Q: The target is a Methionyl/Leucyl tRNA synthetase domain-containing protein from Bacteroidota, possibly one domain of it: MEKKEISLFVKCPLCGKSLMDDEFLLGNKPSVRVNIQTVEDRGVLHLCSIYGCTLKHIGIPVAEGEVVDMFCPHCNKELGISDKCPECEAPMVSFVIRAGGVVRICSRNGCASHHIVFKDVADEMSKFYYEYGF

The starting nanobody, numbered sequentially along its chain, is: QVQLVESGGGVVQPGRSLRLSCAASGFLSDFQSIGWYRQAPGKQRELVARIFVSYGIINYADSVKGRFTISRDNSKNTMYLQMNSLKPEDTAVYYCAATENPEDWGREFHWGQGTQVTVSS

A model of the two together, with the target as the first chain:
């Protein structure tokens, strides 16, 4: 049985601009680019756009277990401070999926918690499943 | 210019409590976030607890969850950190901080001078 690879196209939930970076590939797909800040440093984070893929490139030092604040590189607003991670209670970061729904990931370095949420279950789930061939 | 002044630090035995206070010259309600950070010798400064003012979300470091409580009193323009069940690893200089949105991106930090907390027998 062949496993389908889901490569997400995501946008900023605040300004609607694409967060995809096709000049920086992870898993041979465009990465998701955000600006990040720790107490000591500012820099760039690239995330694997493949759902379930934990590859990333962190452009500044980040300790294991450290919570990283994430910002949209286009509108400069902070992402994802409305919900807590169910695994570790760190803030979740949200991205809007072009096909429909919102993907949420944990902001703590070393936590792989993530999930997809649909606002209109009947409509958005149908569009998501149509695009990805479920 | 925002001024933040910490008080309440000291030397205590393991298992005891301390309450830190942070007095601000500006209104605490005007900031993006307010919180407590600490720095142990030879280590980076780390988040202990913070309040995102507009959203009302409180973050705690894993190492202090269930033991420390951040709070504020807007009428006194003061933020507090109640530290219970103190451990030797809580020994650090504790800083209060407030953040604002800069014109670019991220957070602009305003720091207090720090107050020493030492947990030892």
């Amino acid at each position: 049985m062949e496993k389908k690879e889901i490569s997400l196209f995501v946008k900023c939930p605040l300004c609607g601009k694409s967060l995809m970076d096709d000049e920086f590939l992870l898993g041979n797909k465009p990465s998701v680019r955000v600006n990040i800040q720790t107490v000591e440093d500012r820099g760039v984070l690239h995330l694997c756009s493949i759902y379930g893929c934990t590859l990333k490139h962190i452009g500044i030092p980040v300790a294991e277990g450290e919570v990283v604040d994430m910002f949209c590189p286009h509108c400069n607003k902070e992402l994802g401070i409305s919900d807590k991670c169910p695994e570790c209670e760190a803030p979740m970061v949200s991205f809007v999926i072009r096909a429909g729904g919102v993907v949420r990931i944990c902001s703590r370095n070393g936590c792989a918690s993530h999930h997809i949420v649909f606002k209109d279950v009947a409509d958005e789930m149908s569009k998501f499943y149509y695009e990805y061939g479920f | 210019q925002v001024q933040l002044v910490e008080s309440g630090g000291g030397v205590v035995q393991p298992g005891r409590s301390l309450r830190l206070s942070c007095a601000a010259s500006g209104f605490l309600s005007d900031f993006q976030s307010i919180g407590w950070y600490r720095q142990a010798p030879g280590k980076q400064r780390e988040l202990v607890a913070r309040i995102f003012v507009s959203y009302g979300i409180i973050n705690y470091a894993d190492s202090v969850k269930g033991r420390f409580t951040i709070s504020r009193d807007n009428s006194k323009n003061t933020m507090y950190l109640q530290m219970n069940s103190l451990k030797p690893e809580d020994t650090a200089v504790y800083y209060c901080a407030a953040t604002e949105n800069p014109e670019d991106w991220g957070r602009e930090f305003h720091w207090g001078q720090g107050t020493q907390v030492t947990v030892s027998s």

A: Every structure and every effect on binding here is a computed prediction, not a measurement.

Q: With the starting nanobody as the template, is the W105I+G106F candidate a stronger or weaker binder?

A: Weaker, by prediction. In the template, W105 in CDR3 lies against the target's N35, I36, R42, F71 and N76 and makes a backbone hydrogen bond to R42, while the binder's G106 only grazes the surface. The candidate cannot be placed reliably. Losing the broad ring or crowding its neighbour could each be responsible.

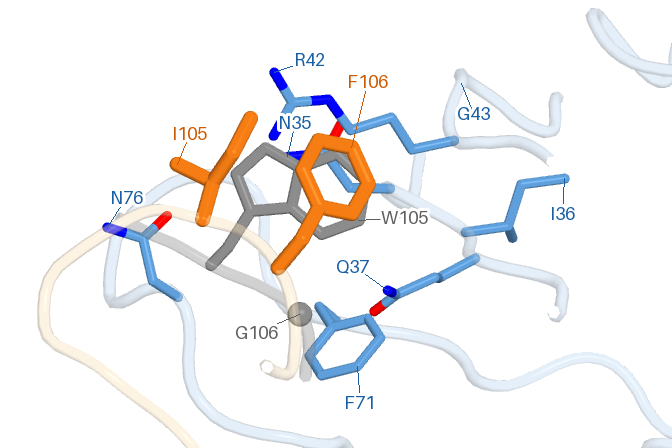
W105I+G106F near target N35, R42 and F71, with old side chains gray, new ones orange and target residues blue. Each close-up shows one of several predicted models, with close polar atoms joined by dashes; the text counts only contacts that most of the models share.

Q: Should I prioritize Q32N+F52Y when choosing which binders to make?

A: Yes, predicted binding rises sharply, and this becomes the template. In CDR1, Q32 brushes the target's E78, whereas N32 has no lasting contact. In CDR2, the ring at 52 gains a hydroxyl and moves from target I81 to P91. Nearby, binder Y55 gains a hydrogen bond to target E78 and packing against E78 and G80, although binder R45, I57 and N59 lose some packing. CDR2 may be seated better, but neither mutation can take the credit alone.

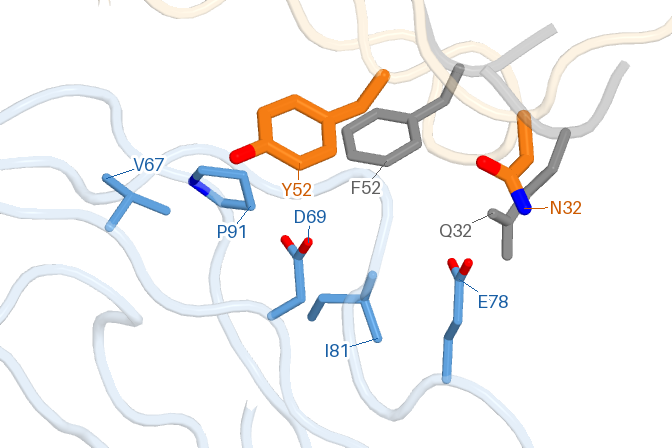
Q32N+F52Y with target E78, I81 and P91.

Q: Is Y52M+W105P an improvement or a regression over the new template?

A: A large predicted regression, with no dependable bound arrangement. The binder gives up both the ring against target P91 and the ring against the patch around target F71. Proline also restricts the backbone and lacks an amide hydrogen, which may distort CDR3.

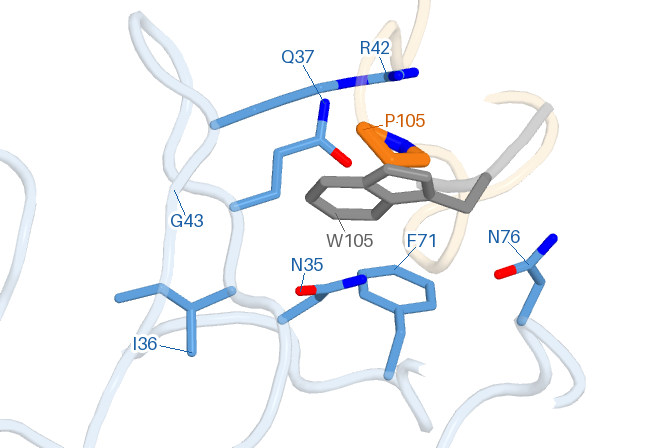
W105P, laid onto the template's pose, with target N35, R42 and F71.

Q: What happens to binding if we go with Y55S?

A: It is predicted to weaken. Binder Y55 hydrogen-bonds to the target's E78 and rests against E78, G80, I81 and P91, while serine only just reaches I81. Other contacts rearrange, with binder N59 losing a hydrogen bond to target R108 and binder D62 gaining a salt bridge there. Serine keeps a hydroxyl but probably lacks the reach and surface of tyrosine.

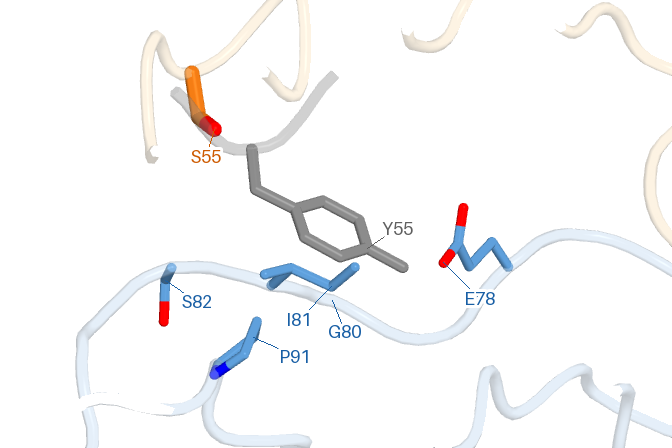
Y55S with target E78, G80, I81 and P91.

Q: Would R107L+F109Y be a stronger or a weaker candidate?

A: Stronger, the prediction suggests, and both CDR3 mutations join the template. L107 gives up arginine's salt bridges to the target's D69 and E78, but keeps the packing against D69 and F71 and the backbone hydrogen bond to Q37, adding another to R42. Either ring at 109 sits against target V39, and binder N32 now hydrogen-bonds to target E78. The lost salt bridges may have been worth little, since charged groups must shed water to pair.

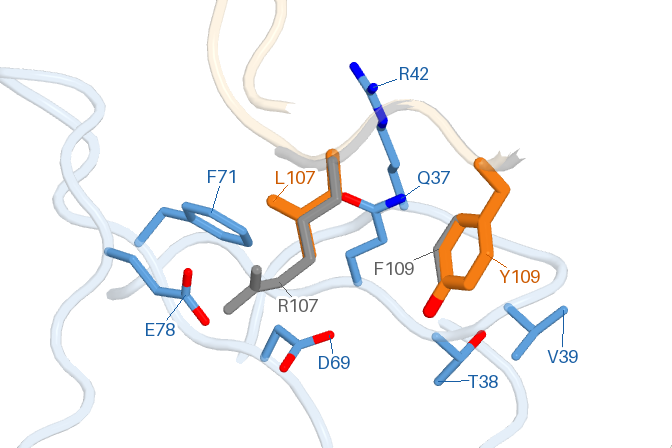
R107L+F109Y with target Q37, V39, D69 and F71.

Q: Does Y52F+I57T disrupt association with the target?

A: Yes, severely in the prediction, and no trustworthy complex emerges. Binder Y52, against target P91, loses its hydroxyl. Binder I57, against target S82, K84 and P91, becomes smaller and more polar. Either change could unsettle CDR2.

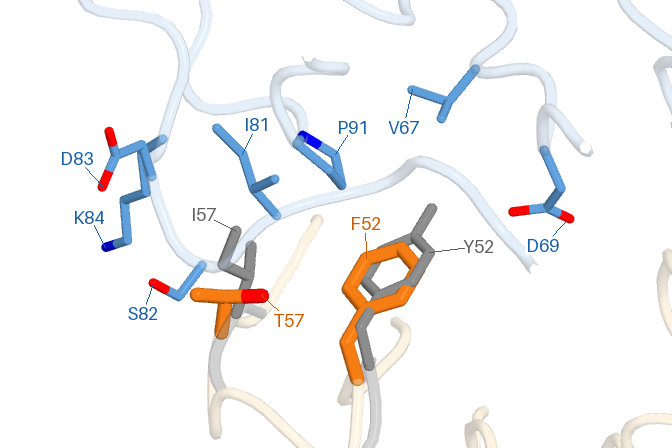
Y52F+I57T, laid onto the template's pose, with target S82, K84 and P91.

Q: Is Y52R a stronger or weaker binder than the template?

A: Much weaker, as modelled. Arginine trades the contact with the target's P91 for salt bridges to D69 and E78. Meanwhile binder Y55 loses its hydrogen bond to target E78 and its contact with P91, and binder N59 lets go of target R108. The new charge pairs seem to come at the expense of neighbouring interactions.

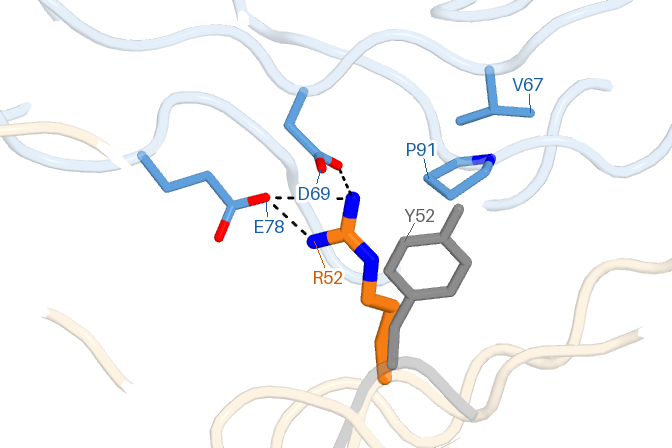
Y52R with target D69, E78 and P91.

Q: Should R50F be a priority to make?

A: No, expected binding falls steeply. R50 in CDR2 forms a salt bridge with the target's D69, which phenylalanine cannot replace, and the candidate finds no convincing placement. This particular charge pair probably helps anchor the binder.

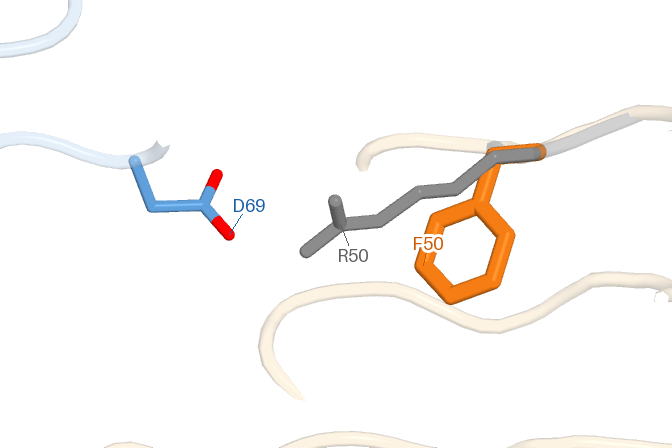
R50F, laid onto the template's pose, with target D69.

Q: For binding, is Y55R+G106M an improvement or a regression?

A: A large regression, by prediction. R55 touches the target's S82 but loses tyrosine's packing and its hydrogen bonds to E78 and the G80 backbone. M106 leans on target R42, while binder W105 loses its backbone hydrogen bond to that residue. Both loops are disturbed, so the blame cannot be divided.

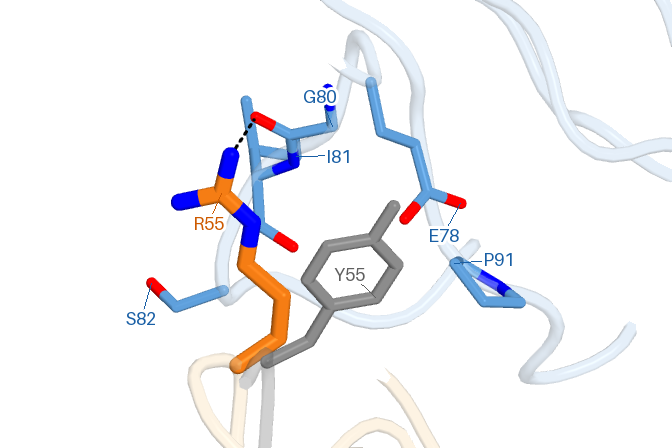
Y55R with target E78, G80 and S82.

Q: What happens to binding with N59Q+W105N?

A: Predicted binding gets far weaker, and the binder's position becomes uncertain. Glutamine lengthens the side chain that hydrogen-bonds to target R108, while a small, polar asparagine at 105 is unlikely to cover the surface that tryptophan does. Both may contribute.

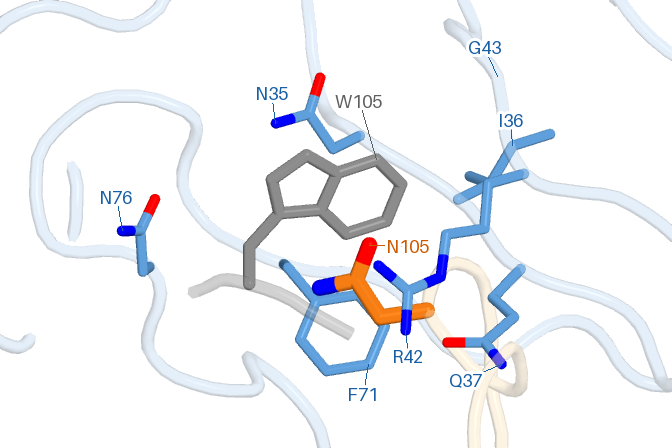
W105N, laid onto the template's pose, with target N35, R42 and F71.

Q: Would N59F make a stronger or a weaker candidate?

A: Stronger, as computed, and it is carried into the template. Asparagine's hydrogen bond to the target's R108 gives way to a ring nestled against V67, E89, A90 and R108, and framework D62 of the binder gains a salt bridge to R108. The ring plausibly suits the small nonpolar residues here and the carbon stretches of the charged ones.

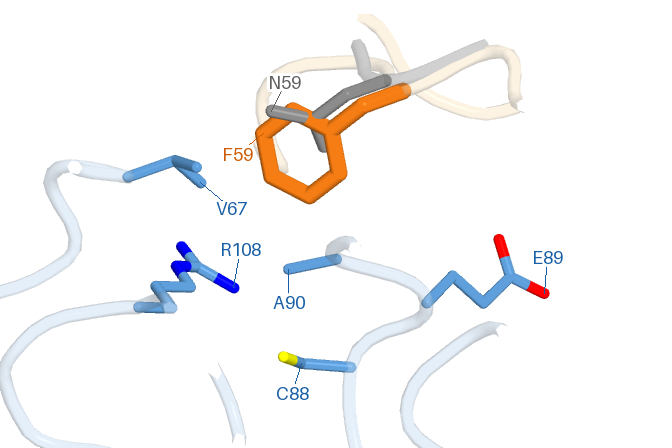
N59F with target V67, E89, A90 and R108.

Q: Does G106S+L107Y disrupt association?

A: Yes, modelled association suffers badly. S106 hydrogen-bonds to target R42 and Y107 to target E78, but binder positions 105 and 107 both lose their backbone hydrogen bonds to R42, and binder N32 loses its bond to E78. The added bulk may keep the CDR3 backbone from lying snugly along the target's strands.

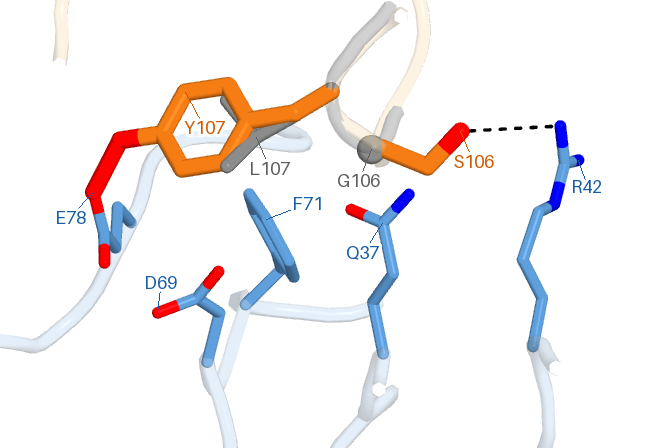
G106S+L107Y with target Q37, R42 and E78.

Q: Does Y52H+N101Y bind more strongly or more weakly than the template?

A: More weakly, in the prediction. Both new side chains hydrogen-bond to the target's E78, which binder N101 only skimmed. However, position 52 leaves target P91, and binder F59 shifts onto P91 and away from target E89, A90 and R108. That rearrangement may cost more than the new bonds return.

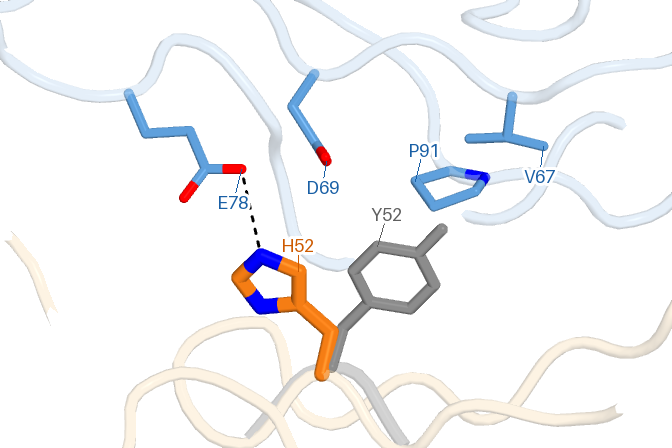
Y52H with target D69, E78 and P91.

Q: Should I put W105S high on the list to make?

A: No, predicted binding drops greatly, leaving no credible docked structure. Serine is too small to span the target's N35, I36, R42, F71 and N76. As a lone mutation, it supports what the earlier pairs could only suggest: W105 appears to be an anchor.

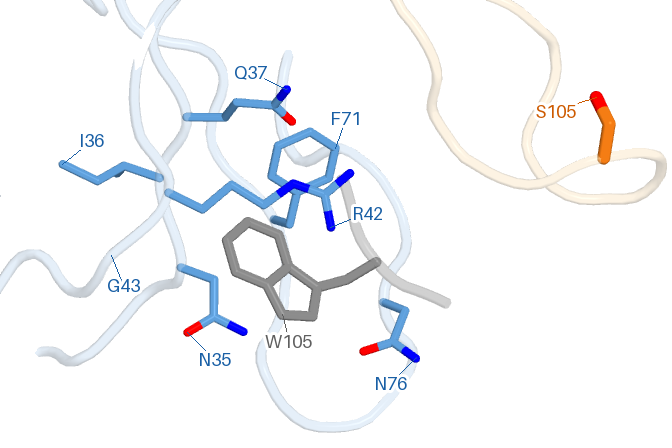
W105S, laid onto the template's pose, with target I36, F71 and N76.

Q: Is W105R an improvement or a regression?

A: A large computed regression, again without a reliable placement. Arginine is big, but it lacks tryptophan's fused rings and would bring a positive charge close to the target's R42. Size alone does not seem to satisfy this patch.

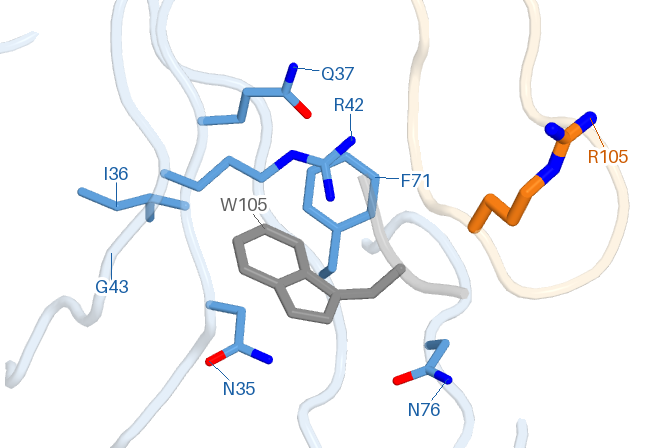
W105R, laid onto the template's pose, with target N35, R42 and F71.

Q: What does Y52K do to binding?

A: It is expected to weaken it. Like arginine, lysine leaves the target's P91 to pair with D69 and E78, and binder Y55 again loses its hydrogen bond to E78. Binder F59 also slides from target E89 and A90 onto P91. A positive charge at 52 may compete with Y55 for the same carboxylate.

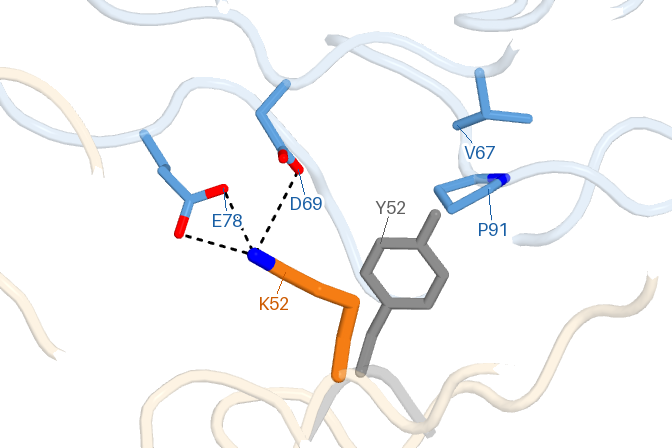
Y52K with target D69, E78 and P91.

Q: Would S54D be a stronger or a weaker candidate?

A: Far weaker, the prediction suggests, with no well-defined complex. S54 in CDR2 makes only glancing contact with the target's E78, so lost contacts explain little. Repulsion between the new aspartate and that glutamate is a plausible cause.

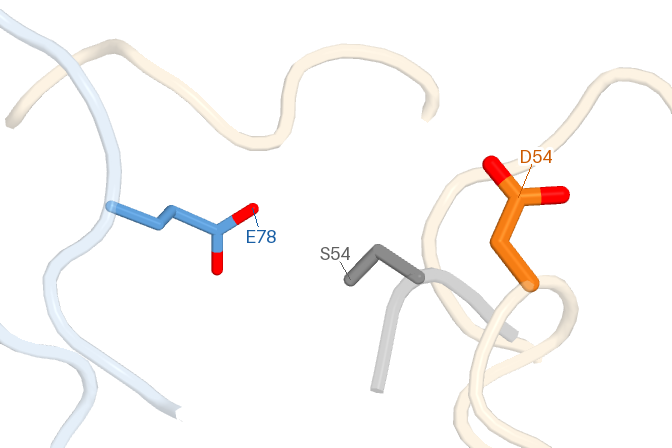
S54D, laid onto the template's pose, with target E78.

Q: Does N101H disrupt association?

A: No, predicted association is about the same, and the template stays. Histidine in CDR3 rests against the target's E78 and hydrogen-bonds to it, where asparagine hardly reached. The contacts do not explain why this brings no gain.

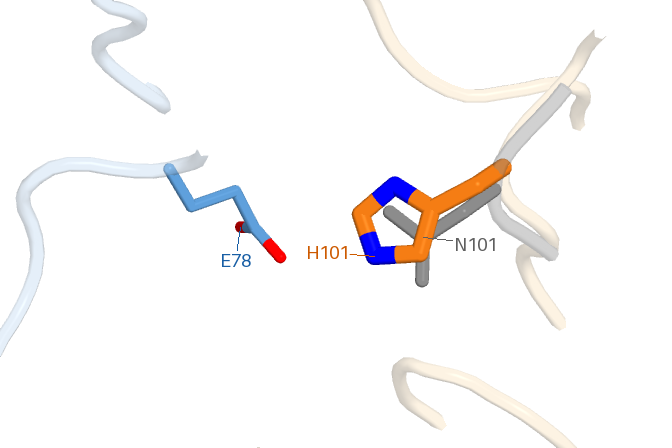
N101H with target E78.

Q: Which design comes out best overall?

A: The one carrying Q32N+F52Y+N59F+R107L+F109Y, which has a confidently modelled interface and is predicted to bind far better than the start: QVQLVESGGGVVQPGRSLRLSCAASGFLSDFNSIGWYRQAPGKQRELVARIYVSYGIIFYADSVKGRFTISRDNSKNTMYLQMNSLKPEDTAVYYCAATENPEDWGLEYHWGQGTQVTVSS

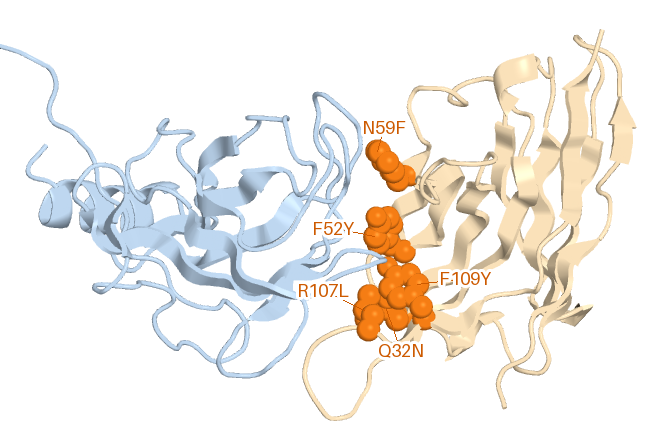
The whole final complex, with the target pale blue, the binder pale orange and side chains that differ from the start as orange spheres.

Q: What does this target want from a binder?

A: In CDR3, the predictions favor tryptophan at 105 across the target's N35, I36, R42, F71 and N76. Glycine at 106 and leucine at 107 accompany it, with the loop making backbone hydrogen bonds to target Q37 and R42. Binder Y109 and framework Y37 and W111 gather around target V39, though their individual worth is untested.

In CDR2, they favor arginine at 50 to pair with target D69, tyrosine at 52 against P91, tyrosine at 55 to reach E78 and its adjoining loop, and phenylalanine at 59 against V67, E89, A90 and R108. Binder I57 adds packing, N32 a hydrogen bond, and D62 and K65 salt bridges.

They argue against replacing the binder's W105, R50 or Y55, placing a positive charge at 52, or putting aspartate at 54. Larger residues at 106 also look risky, although each comes paired with another mutation. An extra salt bridge or hydrogen bond to target E78 is no guarantee of better predicted binding, particularly when existing aromatic packing or backbone hydrogen bonds are lost along the way.